Design review: a minibinder against a gammaproteobacterial DNA-binding domain-containing protein

The starting design was a 65-residue minibinder that laid its third strand alongside a strand of the target, a DNA-binding domain-containing protein from Gammaproteobacteria. All structures and outcomes described here were computed, and none was measured in an experiment.

Target sequence: MTKTELLESIRNGENSFVEFKRDDIDNQKLARELVAFSNLEGGRVLLGVEDDRSVSGITRPDLEEWVMTTCRDKIRPPIIPTYEIIRDVEPGKDVAIISVEPGWTVHQVRHHNHPYYYIRVGTRIRDADRKEPRRLFQRRGSGMNEAIWSPRGASIR

Starting design: QLSREEIEKKAFELINSNPTKSEKLKKSKNIKVKVKAEEDDYIWATVKGEDDEGTEKFFFVLLKK

The two are predicted to dock like this:
């Protein structure tokens, strides 16, 4: 993503593919966002951008390690993100872009040995495990080649 | 154990198998590969580069041992 494209994305605001976050959130919150994107159509988190579209910048010194350990340790199966750092989006304010593609399987956030499934609805996240587990599995599934996601004509309907 | 050279080769092959990531990697310079974690069956590594605008790009890879 170029700096011009980033500034345009910030101007346009959050949507079903773009989430703004401060970089001082905990890794459970980051994991929820990444899982919610991966379980639907993918998307990106803009770290260092406020909900009001102001640029707060990156302050976290351990960003690479934090992103990796979030994806490795808090998400099952792990999400493999790409991320970019754009310097001086405003003077002295850097922004990180964490990008995830739609997963080949449904991902979960692990918390206290309990799995949580998230999907994105507009700009919000819902717990799919309690509300729409059937819709999530229809889009993605745990296999390959159903009408939406199952490969073998399995009867997940 | 995989050697450094094998790790780098596998990492580039994985990134280049994805057209979008491959294009971003091709536009990057000062490429560095670092092992971040090693598990029984897998290695976590990153490929880092930067483009002409100074944007840093980080490609995580999960390599089967």
């Amino acid at each position: 993503m170029t700096k011009t494209e980033l500034l345009e994305s910030i101007r346009n605001g959050e949507n079903s593919f773009v989430e703004f976050k401060r970089d001082d959130i905990d890794n459970q919150k980051l994991a929820r966002e990444l899982v919610a994107f991966s379980n639907l159509e993918g998307g990106r988190v803009l770290l260092g951008v406020e909900d009001d579209r102001s640029v707060s910048g990156i302050t976290r010194p351990d960003l690479e390690e934090w992103v990796m350990t979030t994806c490795r340790d808090k998400i099952r199966p792990p999400i493999i993100p790409t991320y970019e750092i754009i310097r001086d989006v405003e003077p002295g304010k850097d922004v990180a872009i964490i990008s995830v593609e739609p997963g080949w399987t449904v991902h979960q956030v692990r918390h206290h040995n309990h799995p949580y499934y998230y999907i994105r609805v507009g700009t919000r996240i819902r717990d799919a495990d309690r509300k729409e587990p059937r819709r999530l599995f229809q889009r993605r599934g745990s296999g390959m080649n159903e009408a939406i996601w199952s490969p073998r004509g399995a009867s997940i309907r | 154990q995989l050697s450094r050279e094998e790790i780098e080769k596998k990492a580039f092959e994985l990134i280049n198998s994805n057209p979008t990531k491959s294009e971003k990697l091709k536009k990057s310079k000062n490429i560095k590969v670092k092992v971040k974690a090693e598990e029984d069956d897998y290695i976590w590594a990153t490929v880092k580069g930067e483009d002409d605008e100074g944007t840093e790009k980080f490609f995580f890879v999960l390599l089967k041992k």

Binder E56 and F58 paired through their backbones with target I85 and Y83. Binder W44, F60 and L62 covered a largely hydrophobic patch that included target V67, M68, P78, I80 and P81. Salt bridges joined binder K36 to target E64, binder K24 and K57 to target E84, and binder E56 to target R87. Each trial changed the binder, starting from the best design so far, called the parent.

Trial 1. F58->S with F59->Y was disfavored by the calculation. S58 kept the backbone pairing and formed a hydrogen bond to target E64, but gave up packing against E64 and I85. Y59 rested on target T82 as the phenylalanine had. Elsewhere, the losses included the salt bridge from binder K24 to target E84. This trial alone could not show which change was responsible.

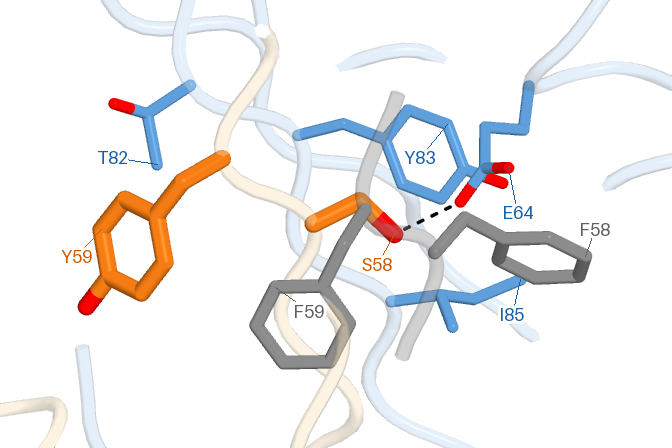
F58->S and F59->Y beside target E64, T82, Y83 and I85, with old side chains in gray, new ones in orange and target residues in blue. Only one of the repeated predictions is pictured each time, with dashes for its possible hydrogen bonds; the text goes by what most predictions agree on, which may be fewer bonds.

Trial 2. A37->S with F60->W was predicted to diminish binding. S37 turned a marginal contact with target R72 into a hydrogen bond, and W60 kept the phenylalanine's partners while donating a hydrogen bond to target E64. However, binder T46 lost its own bond to E64, and binder F58 came off target I85. The larger ring may have unsettled its neighbors, though it was not tested alone.

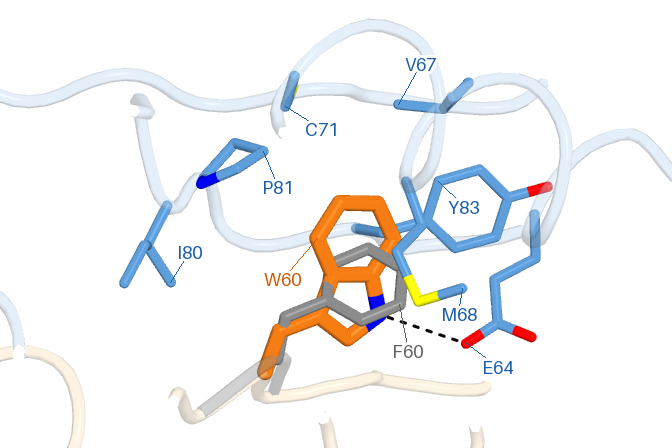
F60->W among target E64, V67, M68, P81 and Y83, with the parent laid onto the new pose.

Trial 3. The pair F58->Y and F60->Q was disfavored. Y58 held the strand pairing but no longer reached target I85. Q60 formed a hydrogen bond to target E64 and still met M68, but left V67, P81 and Y83. A flexible amide was probably a poor substitute for a ring on this mostly nonpolar surface.

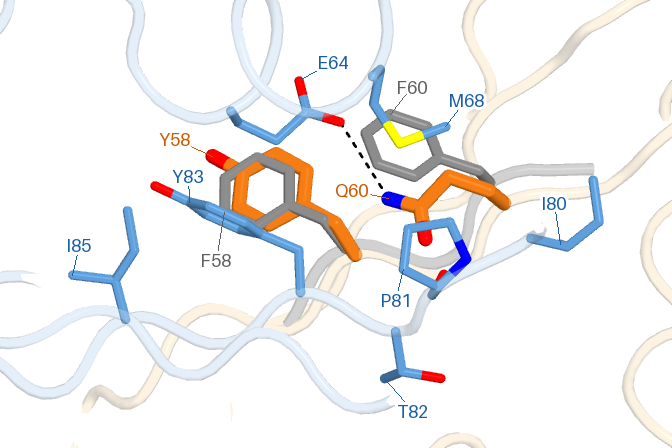
F58->Y and F60->Q with target E64, M68, P81, Y83 and I85.

Trial 4. K24->A with G54->L was predicted to diminish binding sharply. In the parent, K24 formed a salt bridge with target E84, and G54 only grazed target I85. The variant could not be placed reliably, so its contacts were unknown. Either the missing charge or the loss of glycine's backbone freedom in the third strand could have been the cause.

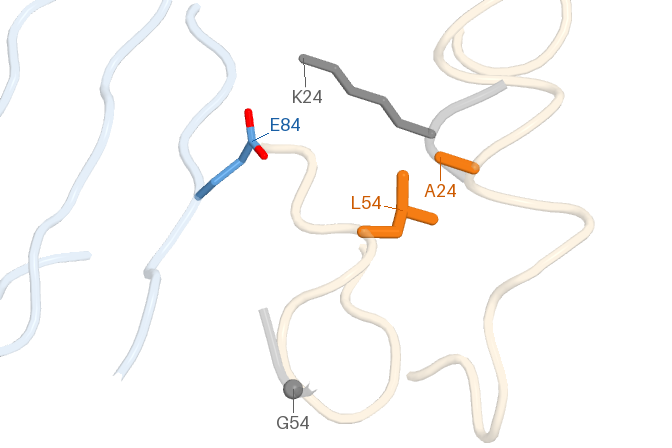
K24->A and G54->L with target E84, the variant laid onto the parent's pose.

Trial 5. K57->L with F60->D was strongly disfavored by the calculation, and no dependable binding arrangement emerged. Leucine could not replace the salt bridge from K57 to target E84. Aspartate at 60 would have put a negative charge against hydrophobic target V67 and M68 and next to acidic E64. That was a plausible cost, although the two changes were not separated.

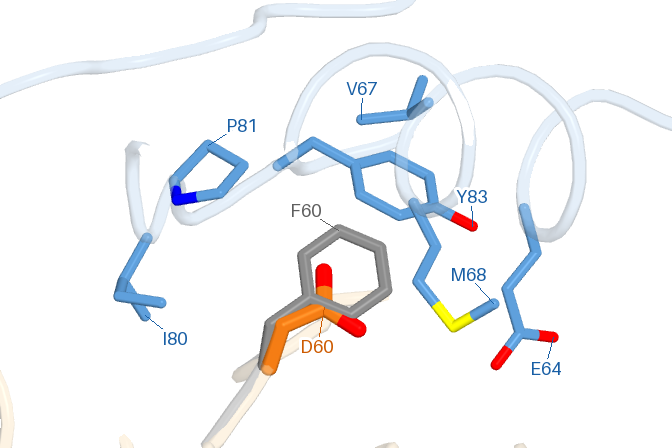
F60->D among target E64, V67, M68, P81 and Y83, the variant laid onto the parent's pose.

Trial 6. A37->E together with E39->D was predicted to diminish binding. E37 gained a salt bridge to target R72, which the alanine had scarcely reached, while the shorter D39 lost its loop position's faint contact with that arginine. The contacts did not explain the result, since a new salt bridge would ordinarily look like a gain.

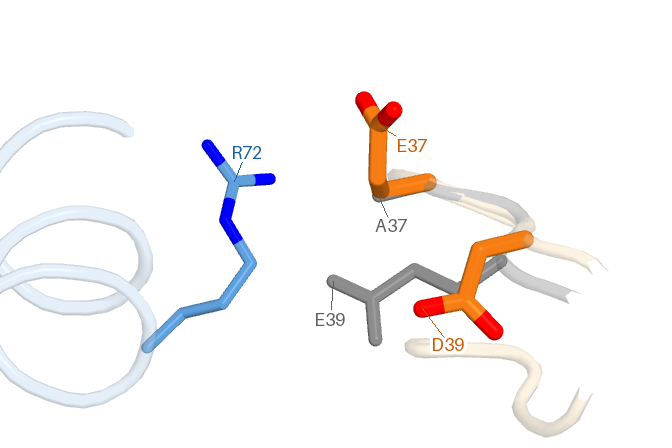
A37->E and E39->D near target R72, with the parent laid onto the new pose.

Trial 7. The single change E56->F was predicted to diminish binding greatly. E56 had both paired with the backbone of target I85 and formed a salt bridge with target R87, and without it the binder had no well-defined placement. Phenylalanine has the same backbone groups but no charge, which suggested that the acidic side chain helped anchor this end of the strand.

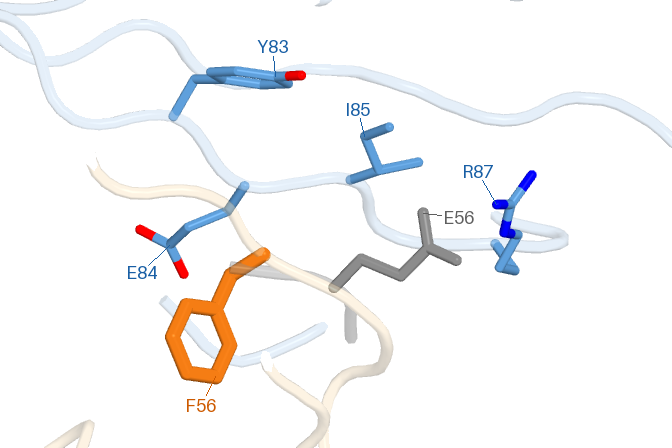
E56->F beside target Y83, E84, I85 and R87, the variant laid onto the parent's pose.

Trial 8. E56->F combined with F58->W was heavily disfavored. No trustworthy complex was obtained, so it was unclear whether tryptophan could take over the packing of F58 against target E64, Y83 and I85. E56->F had already caused a large setback by itself, and this trial showed only that the bigger ring at 58 did not rescue it.

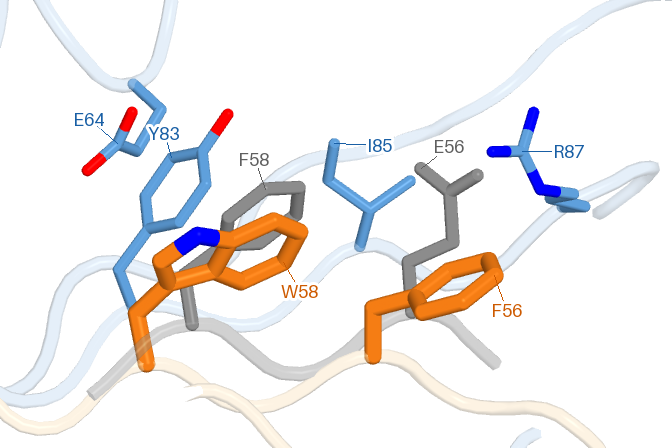
E56->F and F58->W with target E64, Y83, I85 and R87.

Trial 9. F60->L, made alone, was disfavored by the calculation. Leucine still lay against target M68 and P81 but lost E64, V67 and Y83. Hydrophobic character was apparently not enough here. The broad, flat phenyl ring seemed to span the space between the target's helix and strand in a way that the smaller, branched side chain could not.

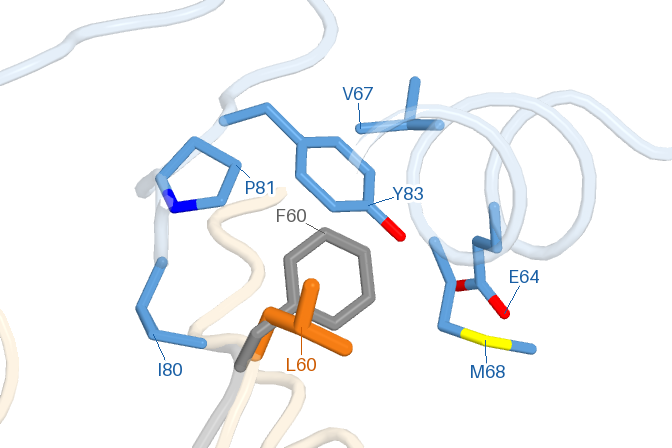
F60->L among target E64, V67, M68, I80, P81 and Y83.

Trial 10. E39->K with L62->I was predicted to diminish binding. I62 retained the contact with target I80 and added one with I148. At 39, a glutamate that had brushed target R72 gave way to a lysine close to target R76. Repulsion between those positive charges may have outweighed the added packing, but a cost from the isoleucine could not be excluded.

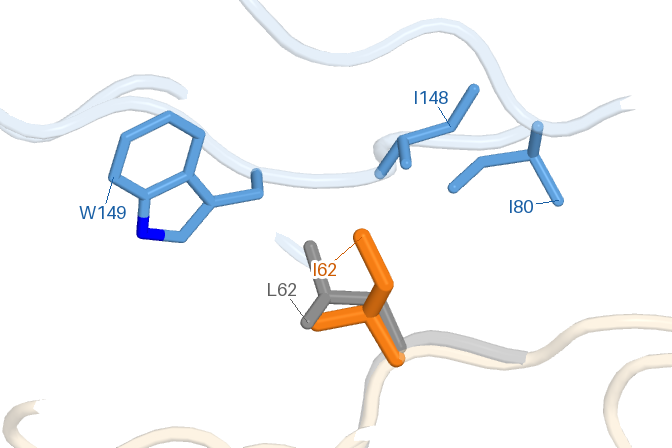
L62->I beside target I80, I148 and W149, with the parent laid onto the new pose.

Trial 11. K24->E with F58->W was strongly disfavored, and the binder's position on the target became uncertain. In the parent's arrangement, E24 would have faced target E84 with a like charge, and W58 might have crowded target E64 and Y83. Both trials that removed K24 fared very poorly, but so did both that introduced W58, and neither change was isolated.

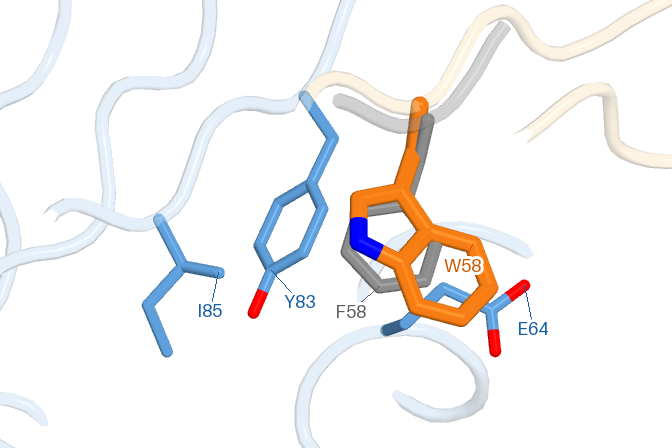
F58->W beside target E64, Y83 and I85.

Trial 12. E39->R by itself was predicted to diminish binding. The arginine found no lasting partner, whereas the glutamate had been at the fringe of target R72. A new hydrogen bond from binder K21 to the backbone of target I80 did not make up the difference. Taken with trial 10, this suggested that positive charge was unwelcome near target R72 and R76.

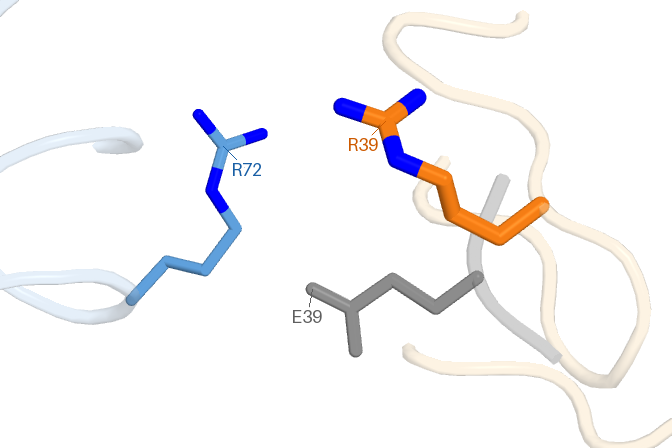
E39->R shown with target R72.

Trial 13. F58->S by itself was predicted to boost binding, and the variant became the parent. Serine kept the pairing with target Y83, lost the contact with I85 and formed a hydrogen bond to E64 in place of the one from binder T46. Binder E56 and K57 now packed against target I85 and E84, and binder T55 bonded to the backbone of target M1. The small side chain may have let the strands settle closer. By comparison, the setback in trial 1 pointed to F59->Y, at least alongside S58.

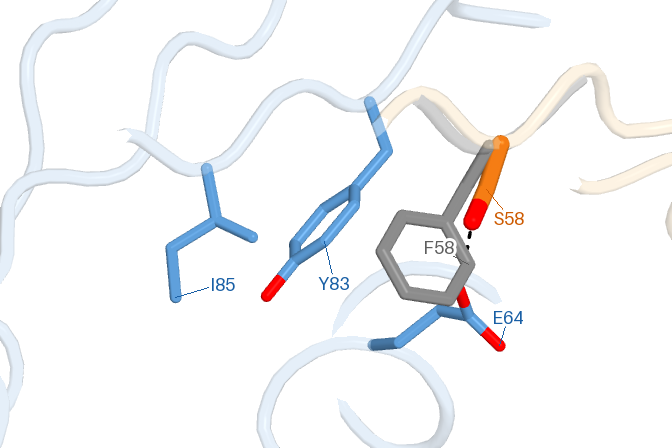
F58->S beside target E64, Y83 and I85.

Trial 14. N18->D with T55->I was disfavored relative to the new parent. N18 had formed a hydrogen bond to target E101, and aspartate replaced that with two neighboring negative charges. I55 kept the contact with target I86 and added T2, but lost the hydrogen bond to the backbone of M1. Each change removed a polar interaction, so either could have contributed.

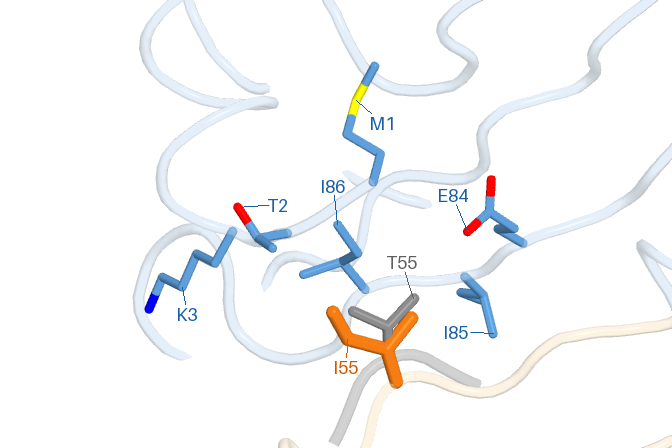
T55->I among target M1, T2, E84 and I86.

Trial 15. E39->Q with K57->Y was favored by the calculation, and both changes were carried forward. Q39 packed against target R72 more fully than the glutamate had. Y57 lay against target E84 without the lysine's salt bridge, and binder T55 shifted from target I86 to E84. Better packing may have offset both the lost bridge and the approach of acidic binder D51 to E84, but neither change could be credited alone.

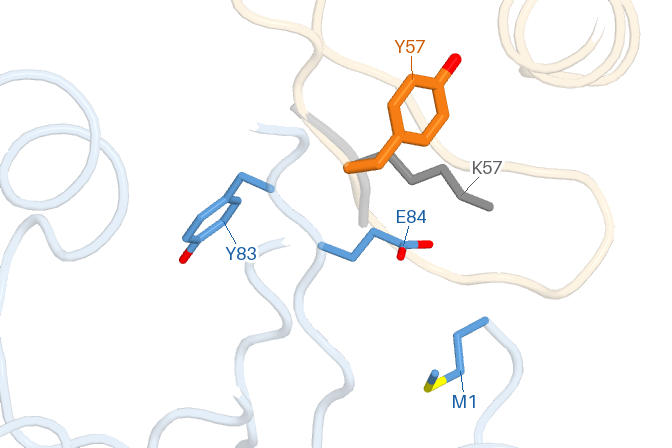
K57->Y beside target M1, Y83 and E84.

Trial 16. Q39->E with Y42->E was predicted to boost binding, and both changes were kept. Position 39 returned to its original glutamate and its slight contact with target R72. Neither residue at 42 touched the target consistently, but binder K64 gained packing against target I148 and S150. The added negative charge might have suited the target's arginines, though the direct contacts of the changed residues did not explain the gain.

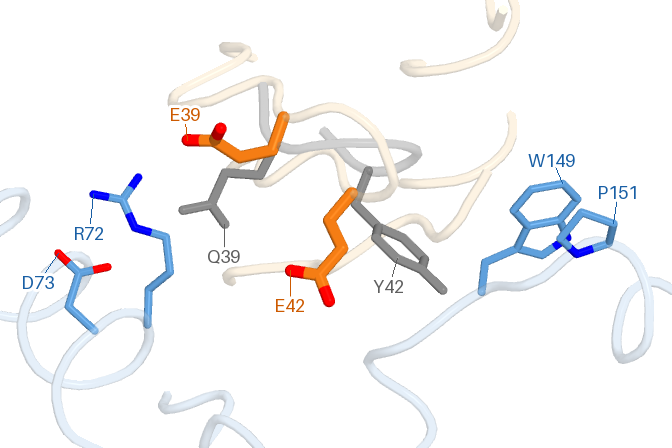
Q39->E and Y42->E with target R72, D73, W149 and P151.

The design from trial 16 was the best overall, and the calculation favored it over the start by a wide margin. Its net changes were Y42->E, K57->Y and F58->S.

Final design: QLSREEIEKKAFELINSNPTKSEKLKKSKNIKVKVKAEEDDEIWATVKGEDDEGTEYSFFVLLKK

Its confidently predicted interface kept the original strand pairing and also engaged a loop near the target's C-terminus. Binder L62 formed backbone hydrogen bonds with target A147 and W149, and binder K64 did so with W149. Binder K10, L14 and L63 gathered around that tryptophan, while binder N18 now bonded to target E146.

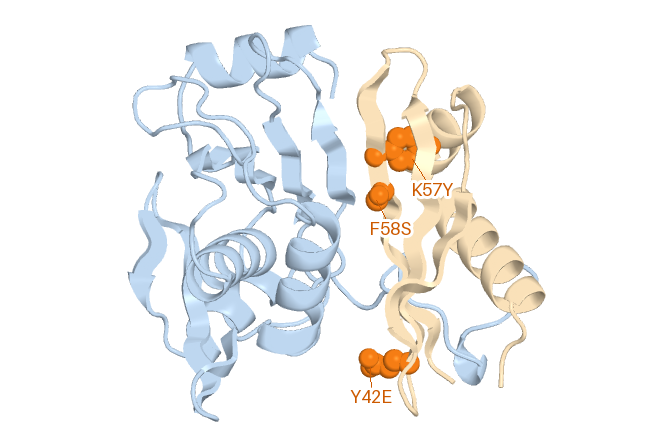
The whole final complex, with the target in pale blue, the binder in pale orange and the side chains that differ from the start as orange spheres.

The predictions favored a binder whose third strand paired with target Y83 and I85 through positions 58 and 56, and with target A147 and W149 through positions 62 and 64. Single changes supported glutamate at binder 56 facing target R87, a small hydrogen-bonding serine at 58 facing target E64, and phenylalanine at 60 on the patch around target M68 and P81. Phenylalanine was also preferred to tyrosine at binder 59, while 57 accepted tyrosine in place of a charge. Binder W44 and K36 kept their main contacts but were never varied, and the case for keeping K24, N18, G54 and T55 rested on paired changes. The calculation argued against a bulky, uncharged ring at binder 56, positive charge at 39 and every variant that replaced F60, and it did not reliably reward an extra hydrogen bond or salt bridge.